# A nanobody against a putative restriction endonuclease domain

The target is a bacterial putative restriction endonuclease domain-containing protein.

Target sequence: MAFALHEARAMGRSSAMTVRRPPETRSTERNAPSVEAAFQAAPEVMVAEILEGELHLSPRPARPHANVYANLSILLGRPFKFGEDGPGGWVLLAEPELHLGPRPDKVVPDLAGWRRERLPQAVGGADAPAHYALAPDWACEILSQSTRRLDQGPKMRIYAREGVGHLWHVDPIARTLDLFRLAQGDWLRVERFTGEGRVRVEPFDAIELDMALLWSE

Starting nanobody, numbered sequentially: EVQLVESGGGVVQPGGSLRLSCAASGFTFSYVNMYWYRQAAGIERELIASIAYGGLINYVDSVKGRFTISRDNSENTMYLQMNSLRAEDTGLYYCTAPPPAVFGQITEDDDSYWGQGTLVTVSS

Predicted starting complex, target first:
């Protein structure tokens, strides 16, 4: 249609063009400088994230969240990070700061994992990067009252955009684990696991995850 | 050093087709997500298509069904096949890639590598 051509030719002027207005409230290139400054100024005791151009500050989570966090790290670390009674082949990180996409979104999942060949070896110690721009293969959010809306909203959208293959939502209060698989850009909730049985949960289905241990104090 | 070089832009009539290429070097191409952006006059750059390292593809609604993104990991090249071009598709087209990791340097502008862009003009 010629109206958009006339608009393009009319960088200086055009009378024949039908106007296609850009979105008035949206910038898709980068975060506003004030949002970036506030992110950098966030108190160290808070978890700061930039999600879809907005700053979010979250407090440290309550004991049920911290407990599940520790238990998952133990249950997955041996078989997948260290290859002990399991296949290995993963880099697993706790609370990595991820800078994803062009703005970027600055996201801190509770746990994230990469296939080892995708991530540089120097992930610990003094030479460890301050943040990661490489989308993980797996992310896990341990739900809390203060962060649930973010975990179930903008963070899911960001992970889908960036091609994260698997996402877990773990609710320490309801004692549930939701497995999401990314299919054609959308999340498929494959299964909700409940109770204290032994289960196999993608992408870590090479082992049985003991749900009783997951909730154990 | 990371380099991204776009090519394939040009002048085409409405309804026509163009194929853009993004040649990449300086990183392990097969391990990273790749993105196409465009910038029309008076508008900020907008994401139009992405292709993840595992092959998952996303498009914005305005190009869905008309544009096809692909990658050839053996040639370190990403492509954008643009069909049924419209005047509103006119703009400067960029490819971008984030680095696999960033050591000790954090700014929003330094988190991604950008090419110089290739100009697409759709005119009757």
């Amino acid at each position: 249609m010629a109206f958009a051509l006339h608009e393009a030719r009319a960088m200086g002027r055009s009378s024949a063009m039908t106007v296609r207005r850009p979105p008035e409230t949206r910038s898709t290139e980068r975060n506003a400088p004030s949002v970036e400054a506030a992110f950098q100024a966030a108190p160290e005791v808070m978890v700061a994230e930039i999600l879809e151009g907005e700053l979010h500050l979250s407090p440290r989570p309550a004991r049920p969240h911290a407990n599940v966090y520790a238990n998952l790290s133990i249950l997955l670390g041996r078989p997948f990070k260290f290859g002990e009674d399991g296949p290995g082949g993963w880099v697993l990180l706790a609370e990595p700061e991820l800078h994803l996409g062009p703005r970027p979104d600055k996201v801190v999942p509770d746990l994230a994992g990469w296939r080892r060949e995708r991530l540089p070896q120097a992930v610990g110690g003094a030479d460890a990067p301050a943040h990661y721009a490489l989308a993980p293969d797996w992310a896990c959010e341990i739900l809390s009252q203060s962060t649930r809306r973010l975990d179930q909203g903008p963070k899911m959208r960001i992970y889908a955009r960036e091609g994260v293959g698997h996402l877990w939502h773990v609710d320490p209060i309801a004692r549930t684990l939701d497995l999401f698989r990314l299919a054609q850009g959308d999340w498929l909730r494959v299964e909700r696991f409940t109770g204290e049985g032994r289960v196999r949960v993608e992408p870590f289905d090479a082992i049985e995850l003991d749900m009783a241990l997951l909730w154990s104090e | 050093e990371v380099q991204l070089v776009e090519s394939g832009g040009g002048v085409v009539q409405p309804g026509g087709s163009l194929r853009l290429s993004c040649a990449a070097s300086g990183f392990t191409f097969s391990y990273v997500n790749m993105y196409w952006y465009r910038q029309a006059a008076g508008i900020e750059r907008e994401l139009i298509a992405s292709i993840a390292y595992g092959g998952l593809i996303n498009y914005v609604d305005s190009v869905k069904g008309r544009f096809t993104i692909s990658r050839d990991n053996s040639e370190n090249t990403m492509y954008l096949q643009m069909n049924s071009l419209r005047a509103e598709d006119t703009g400067l087209y960029y490819c971008t890639a984030p680095p696999p990791a960033v050591f000790g340097q954090i700014t929003e502008d330094d988190d991604s590598y950008w090419g110089q862009g290739t100009l697409v003009t759709v005119s009757s």

All structures and binding outcomes here are computed predictions, not experimental measurements.

## Across the CDR loops

The first candidate is A101G+V102P+E108K in CDR3, and the predicted call is reduced binding. It alters backbone flexibility and reverses a charge, but neither it nor the starting nanobody docks convincingly, so contacts cannot explain the loss. The start remains the working design.

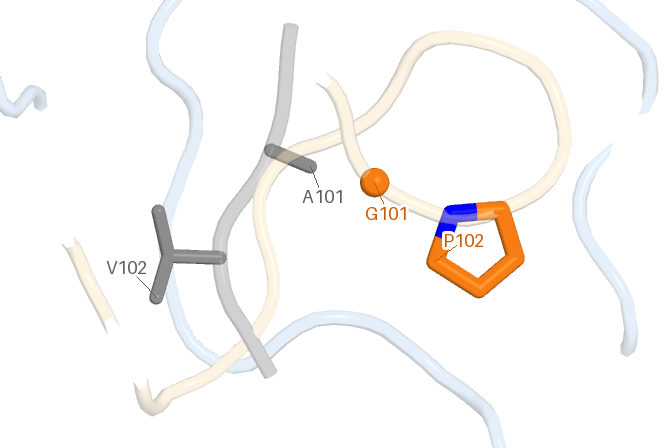
V102P and A101G, with the old binder overlaid on the new pose and no target residue near enough to draw; close-ups show old side chains gray, new ones orange and target residues blue. Here and below, any dashes link polar atoms that lie close in one sampled model; only those that persist from model to model count as bonds in the text.

Y31W+N33R+Y53T is a probable impairment. CDR1 gains bulk and a positive charge while CDR2 loses an aromatic ring, and the placement stays uncertain.

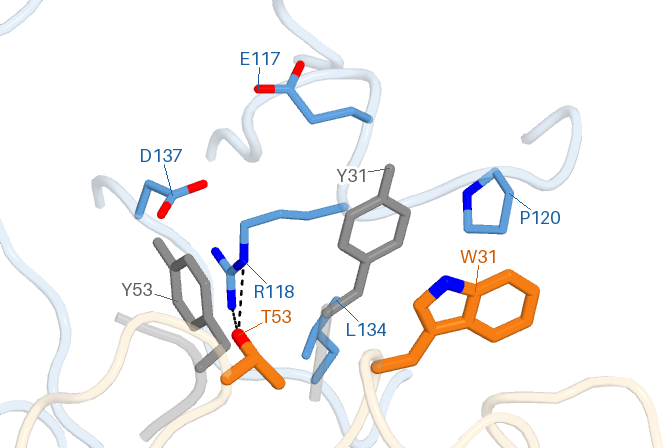
Y31W and Y53T with target E117, R118, P120, L134 and D137.

In silico, V32R+P100I+D111Y should lower affinity. Adding an arginine and removing an aspartate makes the loops more positive, with no defined interface to show for it.

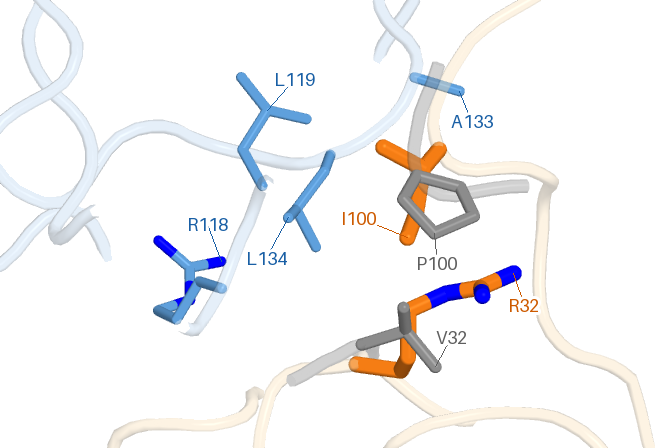
P100I and V32R with target R118, L119, A133 and L134.

The predicted outcome of P99W+P100L is a loss of binding. Replacing consecutive prolines may loosen CDR3, though there are no dependable contacts to check that against.

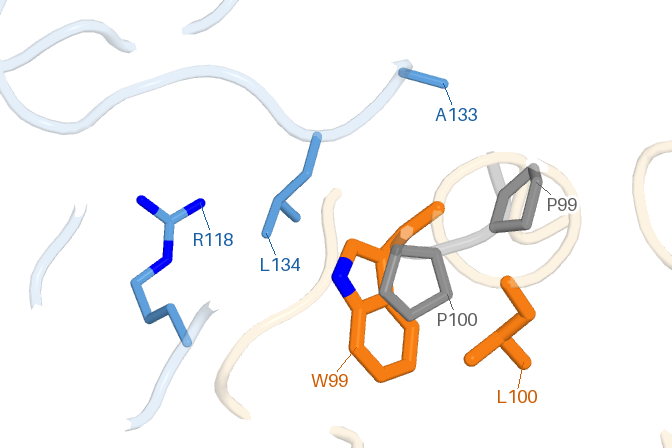
P99W and P100L with target R118, A133 and L134.

Next comes Y31I+Q105A+D109N, predicted to reduce binding. It removes a ring from CDR1 and makes CDR3 less polar, and the nanobody still has no settled site.

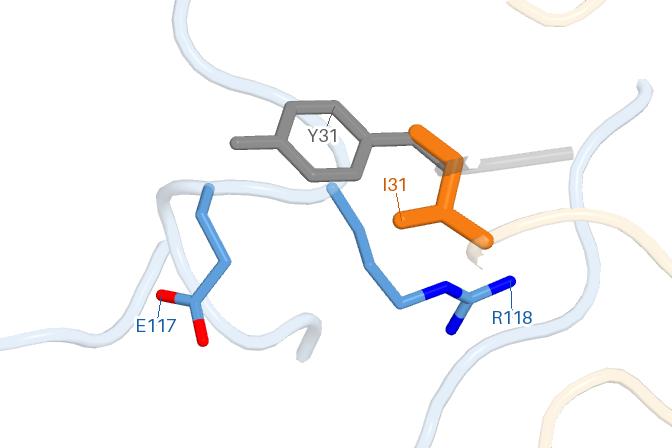
Y31I with target E117 and R118.

Y31A+S50Y+V102T is expected to impair binding. Position 31 shrinks, 50 grows and 102 gains a hydroxyl, but the docking is too uncertain to say which matters.

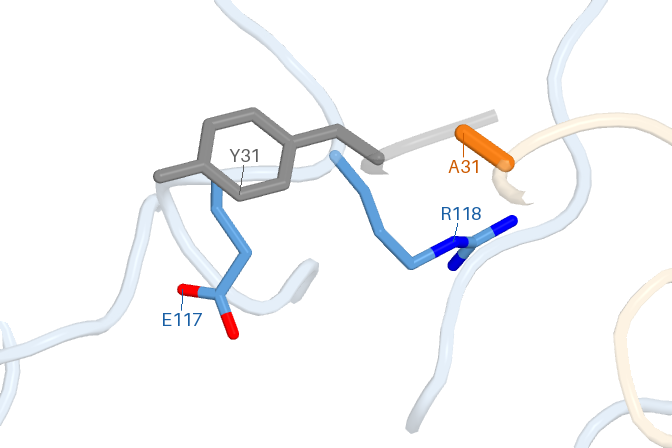
Y31A with target E117 and R118.

By computation, Y53D+F103M+D111I should lower affinity. Aromatic rings leave CDR2 and CDR3, again without a reliable complex to interpret. None of the changes so far is kept.

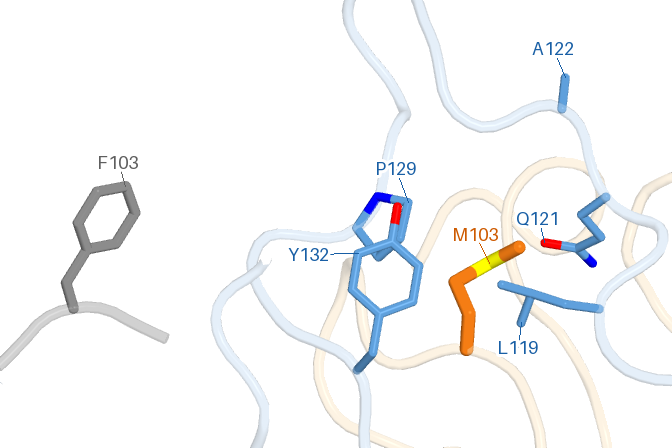
F103M with target L119, P129 and Y132, the old binder overlaid on the new pose.

## CDR2 and the neighbouring CDR1 residues

The modelled outcome of G54N+L56N+I57A is a large gain in binding. The nanobody now has a defined position. Its N54 hydrogen-bonds to the backbone of target G163, while N56 lies against target L182 and bonds to the backbone of target G185. Binder A57 only grazes that glycine.

Glycines leave the main chain accessible, which plausibly suits asparagine's short amide, although no single change can take the credit. This becomes the working design.

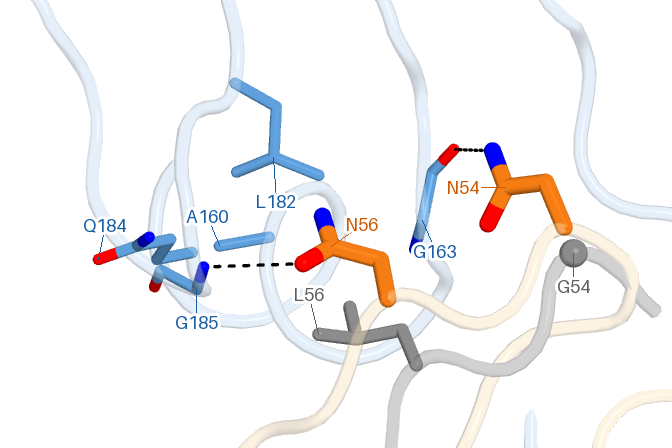
L56N and G54N with target G163, L182 and G185.

For Y35W+Y53Q+N58M, the predicted call is sharply reduced binding. Binder Y35 rests against target G101, P102 and E162 and hydrogen-bonds to the glutamate; tryptophan, lacking the hydroxyl, keeps only the glycine contact. Binder Y53 lies along target R118 and bonds to target D137, whereas glutamine bonds to the backbone of target G163 instead.

Binder M58 makes fuller contact with target R161, and A101 meets target P129 as the nanobody shifts. However, binder R45 and D111 lose their salt bridges to target E29 and R30. The new packing apparently cannot repay these losses, and the candidate is dropped.

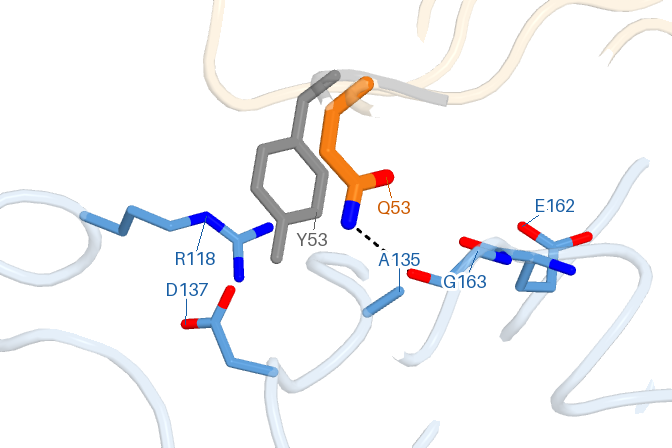
Y53Q with target R118, D137, E162 and G163.

N33R+N56L is a probable severe impairment. In the working design, N33 hydrogen-bonds to both the backbone and side chain of target E162, and N56 to the backbone of target G185. The candidate no longer docks reliably. Arginine may be too long here despite its complementary charge, and leucine's side chain cannot hydrogen-bond. Both asparagines stay.

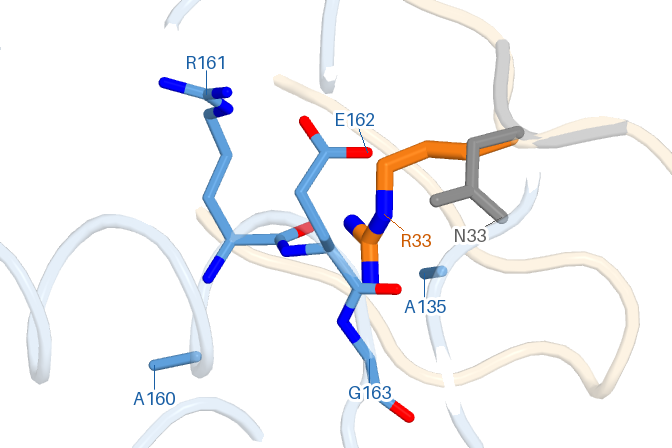
N33R with target R161, E162 and G163, the variant overlaid on the earlier design's pose.

## CDR3 and its neighbours

In silico, Y31I+V102P should raise affinity. Binder 31 remains peripheral: tyrosine skims target E117, R118 and L134, and isoleucine only the last. Binder V102 has no lasting partner, but proline settles against target L119 and Y132 as the pose shifts.

The ring may supply nonpolar contact while stiffening CDR3. Both changes appeared in losing combinations earlier, so their value probably depends on the surrounding sequence. Both join the working design.

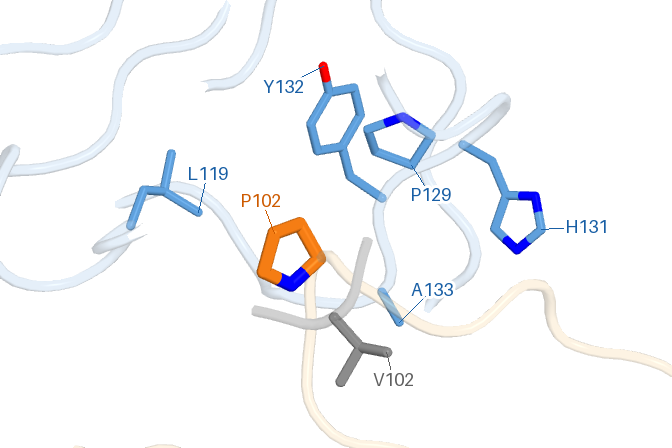
V102P with target L119, P129, H131, Y132 and A133.

The computed outcome of I106A+T107P is a gain in binding. Binder 106 brushes target H131 before and after, and P107 just reaches target Q40 where threonine had no consistent contact. Such light contacts explain little, so I suspect an effect on loop shape.

The pose shifts again, and binder P102 now lies against target P120 and shares a main-chain hydrogen bond with target A133. Both changes are carried forward.

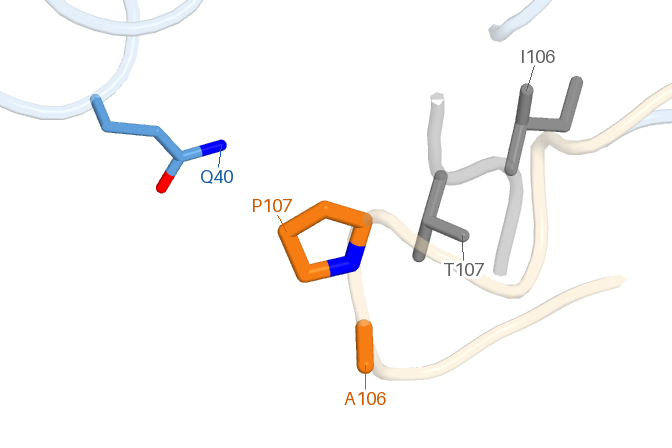
I106A and T107P with target Q40, the old binder overlaid on the new pose.

Turning to A52I+P102S, the prediction is greatly reduced binding. Binder A52 sits at the edge of contact with target E162 and G163, where a branched side chain may not fit. Serine at binder 102 could still make a backbone bond, but gives up proline's rigidity and the ring that meets target P120. The placement becomes uncertain, and neither change is kept.

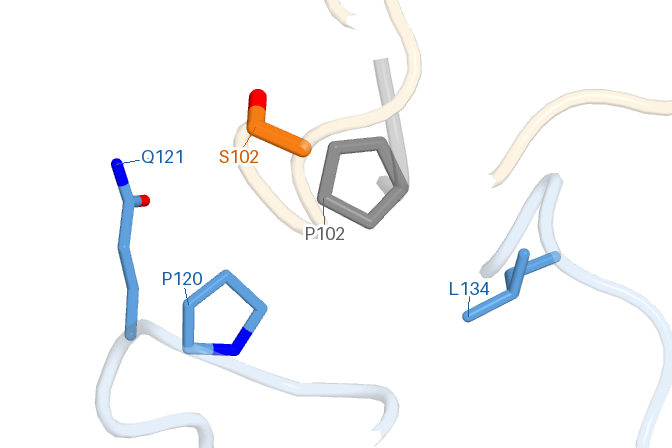
P102S with target P120, Q121 and L134.

A52L+G104H is expected to impair binding severely. Binder G104 makes main-chain hydrogen bonds with target A130 and H131, a close approach that histidine could obstruct. The defined pose disappears again. Both candidates that enlarge binder A52 fare badly, which suggests crowding, but each also alters CDR3. The working design stands.

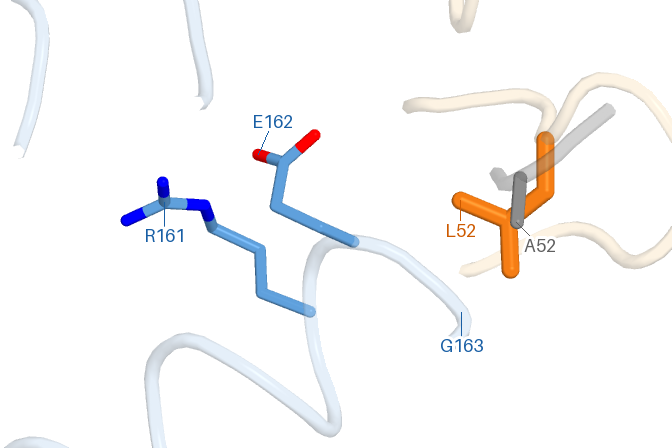
A52L with target R161, E162 and G163.

## The CDR2 and CDR3 contact patches

As modelled, N56I+T96Y+P102M should lower affinity considerably. Binder I56 keeps contact with target L182 but loses the bond to target G185. Binder Y96 meets target P102, just as threonine does. At the binder's own position 102, methionine loses target P120 and A133 and merely grazes target P129.

The nanobody shifts, parting framework Y37 and R45 from target E29, and framework E44 from target S27. The larger hydrophobic groups seem to unseat it, and they are not kept.

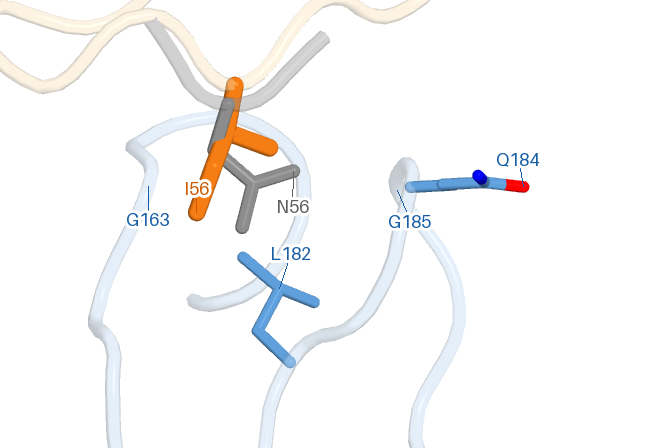
N56I with target G163, L182, Q184 and G185.

The predicted outcome of F103G+Q105A+D110P is a loss of binding. Binder F103 rests against target P129 and Y132, which glycine only skims. Binder Q105 bonds to the backbone of target D127 and A128, whereas alanine just brushes target H131. Binder D110 hydrogen-bonds to target H99 and H131, touches target P104 and forms a salt bridge with target K106; proline retains none of this.

With the accompanying shift, binder E44 leaves target S27 and binder N58 loses a bond to the backbone of target G185. Any of these losses could contribute, and the candidate is set aside.

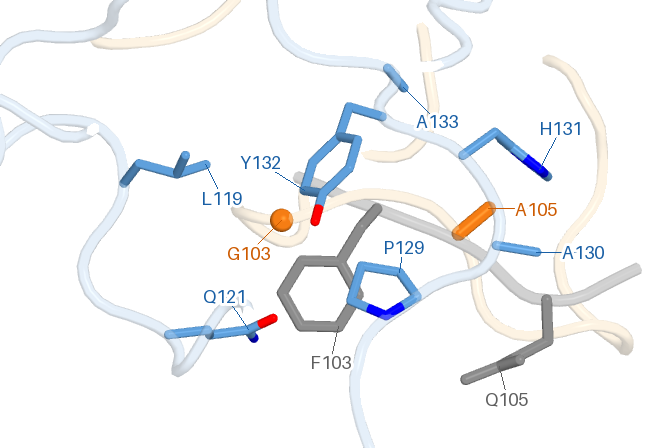
F103G and Q105A with target P129, A130, H131 and Y132.

For Y53D+N56K+S112N, the predicted call is reduced binding. Binder D53 gains a salt bridge to target R118, but gives up tyrosine's packing there and its hydrogen bonds to target R118 and D137. Binder K56 lies against target G163 and L182 without the bond to target G185.

Binder N112 preserves serine's packing and hydrogen bond with target P102, while framework R45 loses its packing against target E29. The new charge pair appears insufficient to replace what is lost.

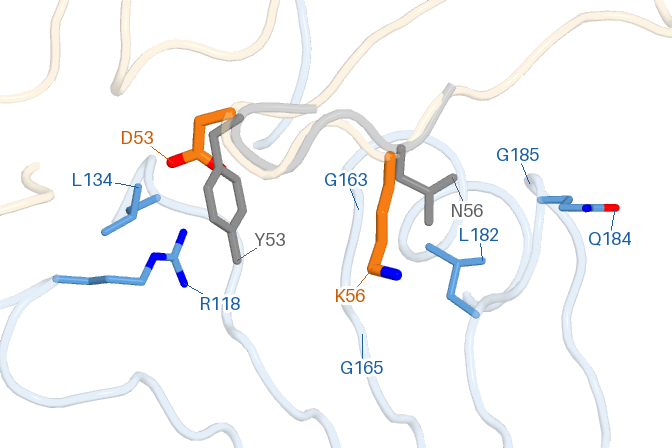
N56K and Y53D with target R118, G163, L182 and G185.

## The whole interface

The best design is the start with Y31I+G54N+L56N+I57A+V102P+I106A+T107P. It is predicted to bind far better than the starting nanobody, through a confidently modelled interface.

Final sequence: EVQLVESGGGVVQPGGSLRLSCAASGFTFSIVNMYWYRQAAGIERELIASIAYNGNANYVDSVKGRFTISRDNSENTMYLQMNSLRAEDTGLYYCTAPPPAPFGQAPEDDDSYWGQGTLVTVSS

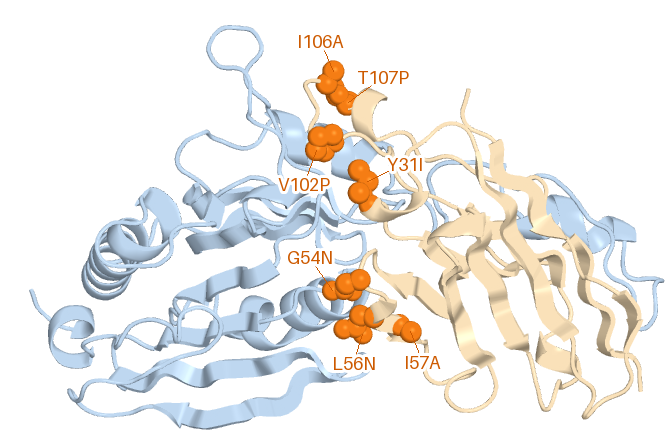
The final complex, with the target pale blue, the binder pale orange and side chains that differ from the start as orange spheres.

The predictions favor a binder that hydrogen-bonds to this target's exposed backbone. In CDR2 that means short polar side chains: S50 for target R161, N54 for target G163, and N56 and N58 for target G185. Binder N33 and Y35 engage target E162, while Y53 offers both a ring and a hydroxyl to the patch around target R118 and D137.

In CDR3 they favor proline at 102, an aromatic at 103, glycine at 104 and an amide at 105, with A106 and P107 perhaps shaping the loop. Acidic binder D110 and D111 pair with target K106 and R30. Framework Y37, E44, R45 and W114 extend the interface over target R26 to E29.

The predictions disfavor bulk at binder 52 or 104, hydrophobic or long charged replacements for N56, loss of the tyrosines at 35 and 53, and stripping CDR3 of its contacting side chains. Because every change was tried in combination, these preferences for individual positions remain inferences.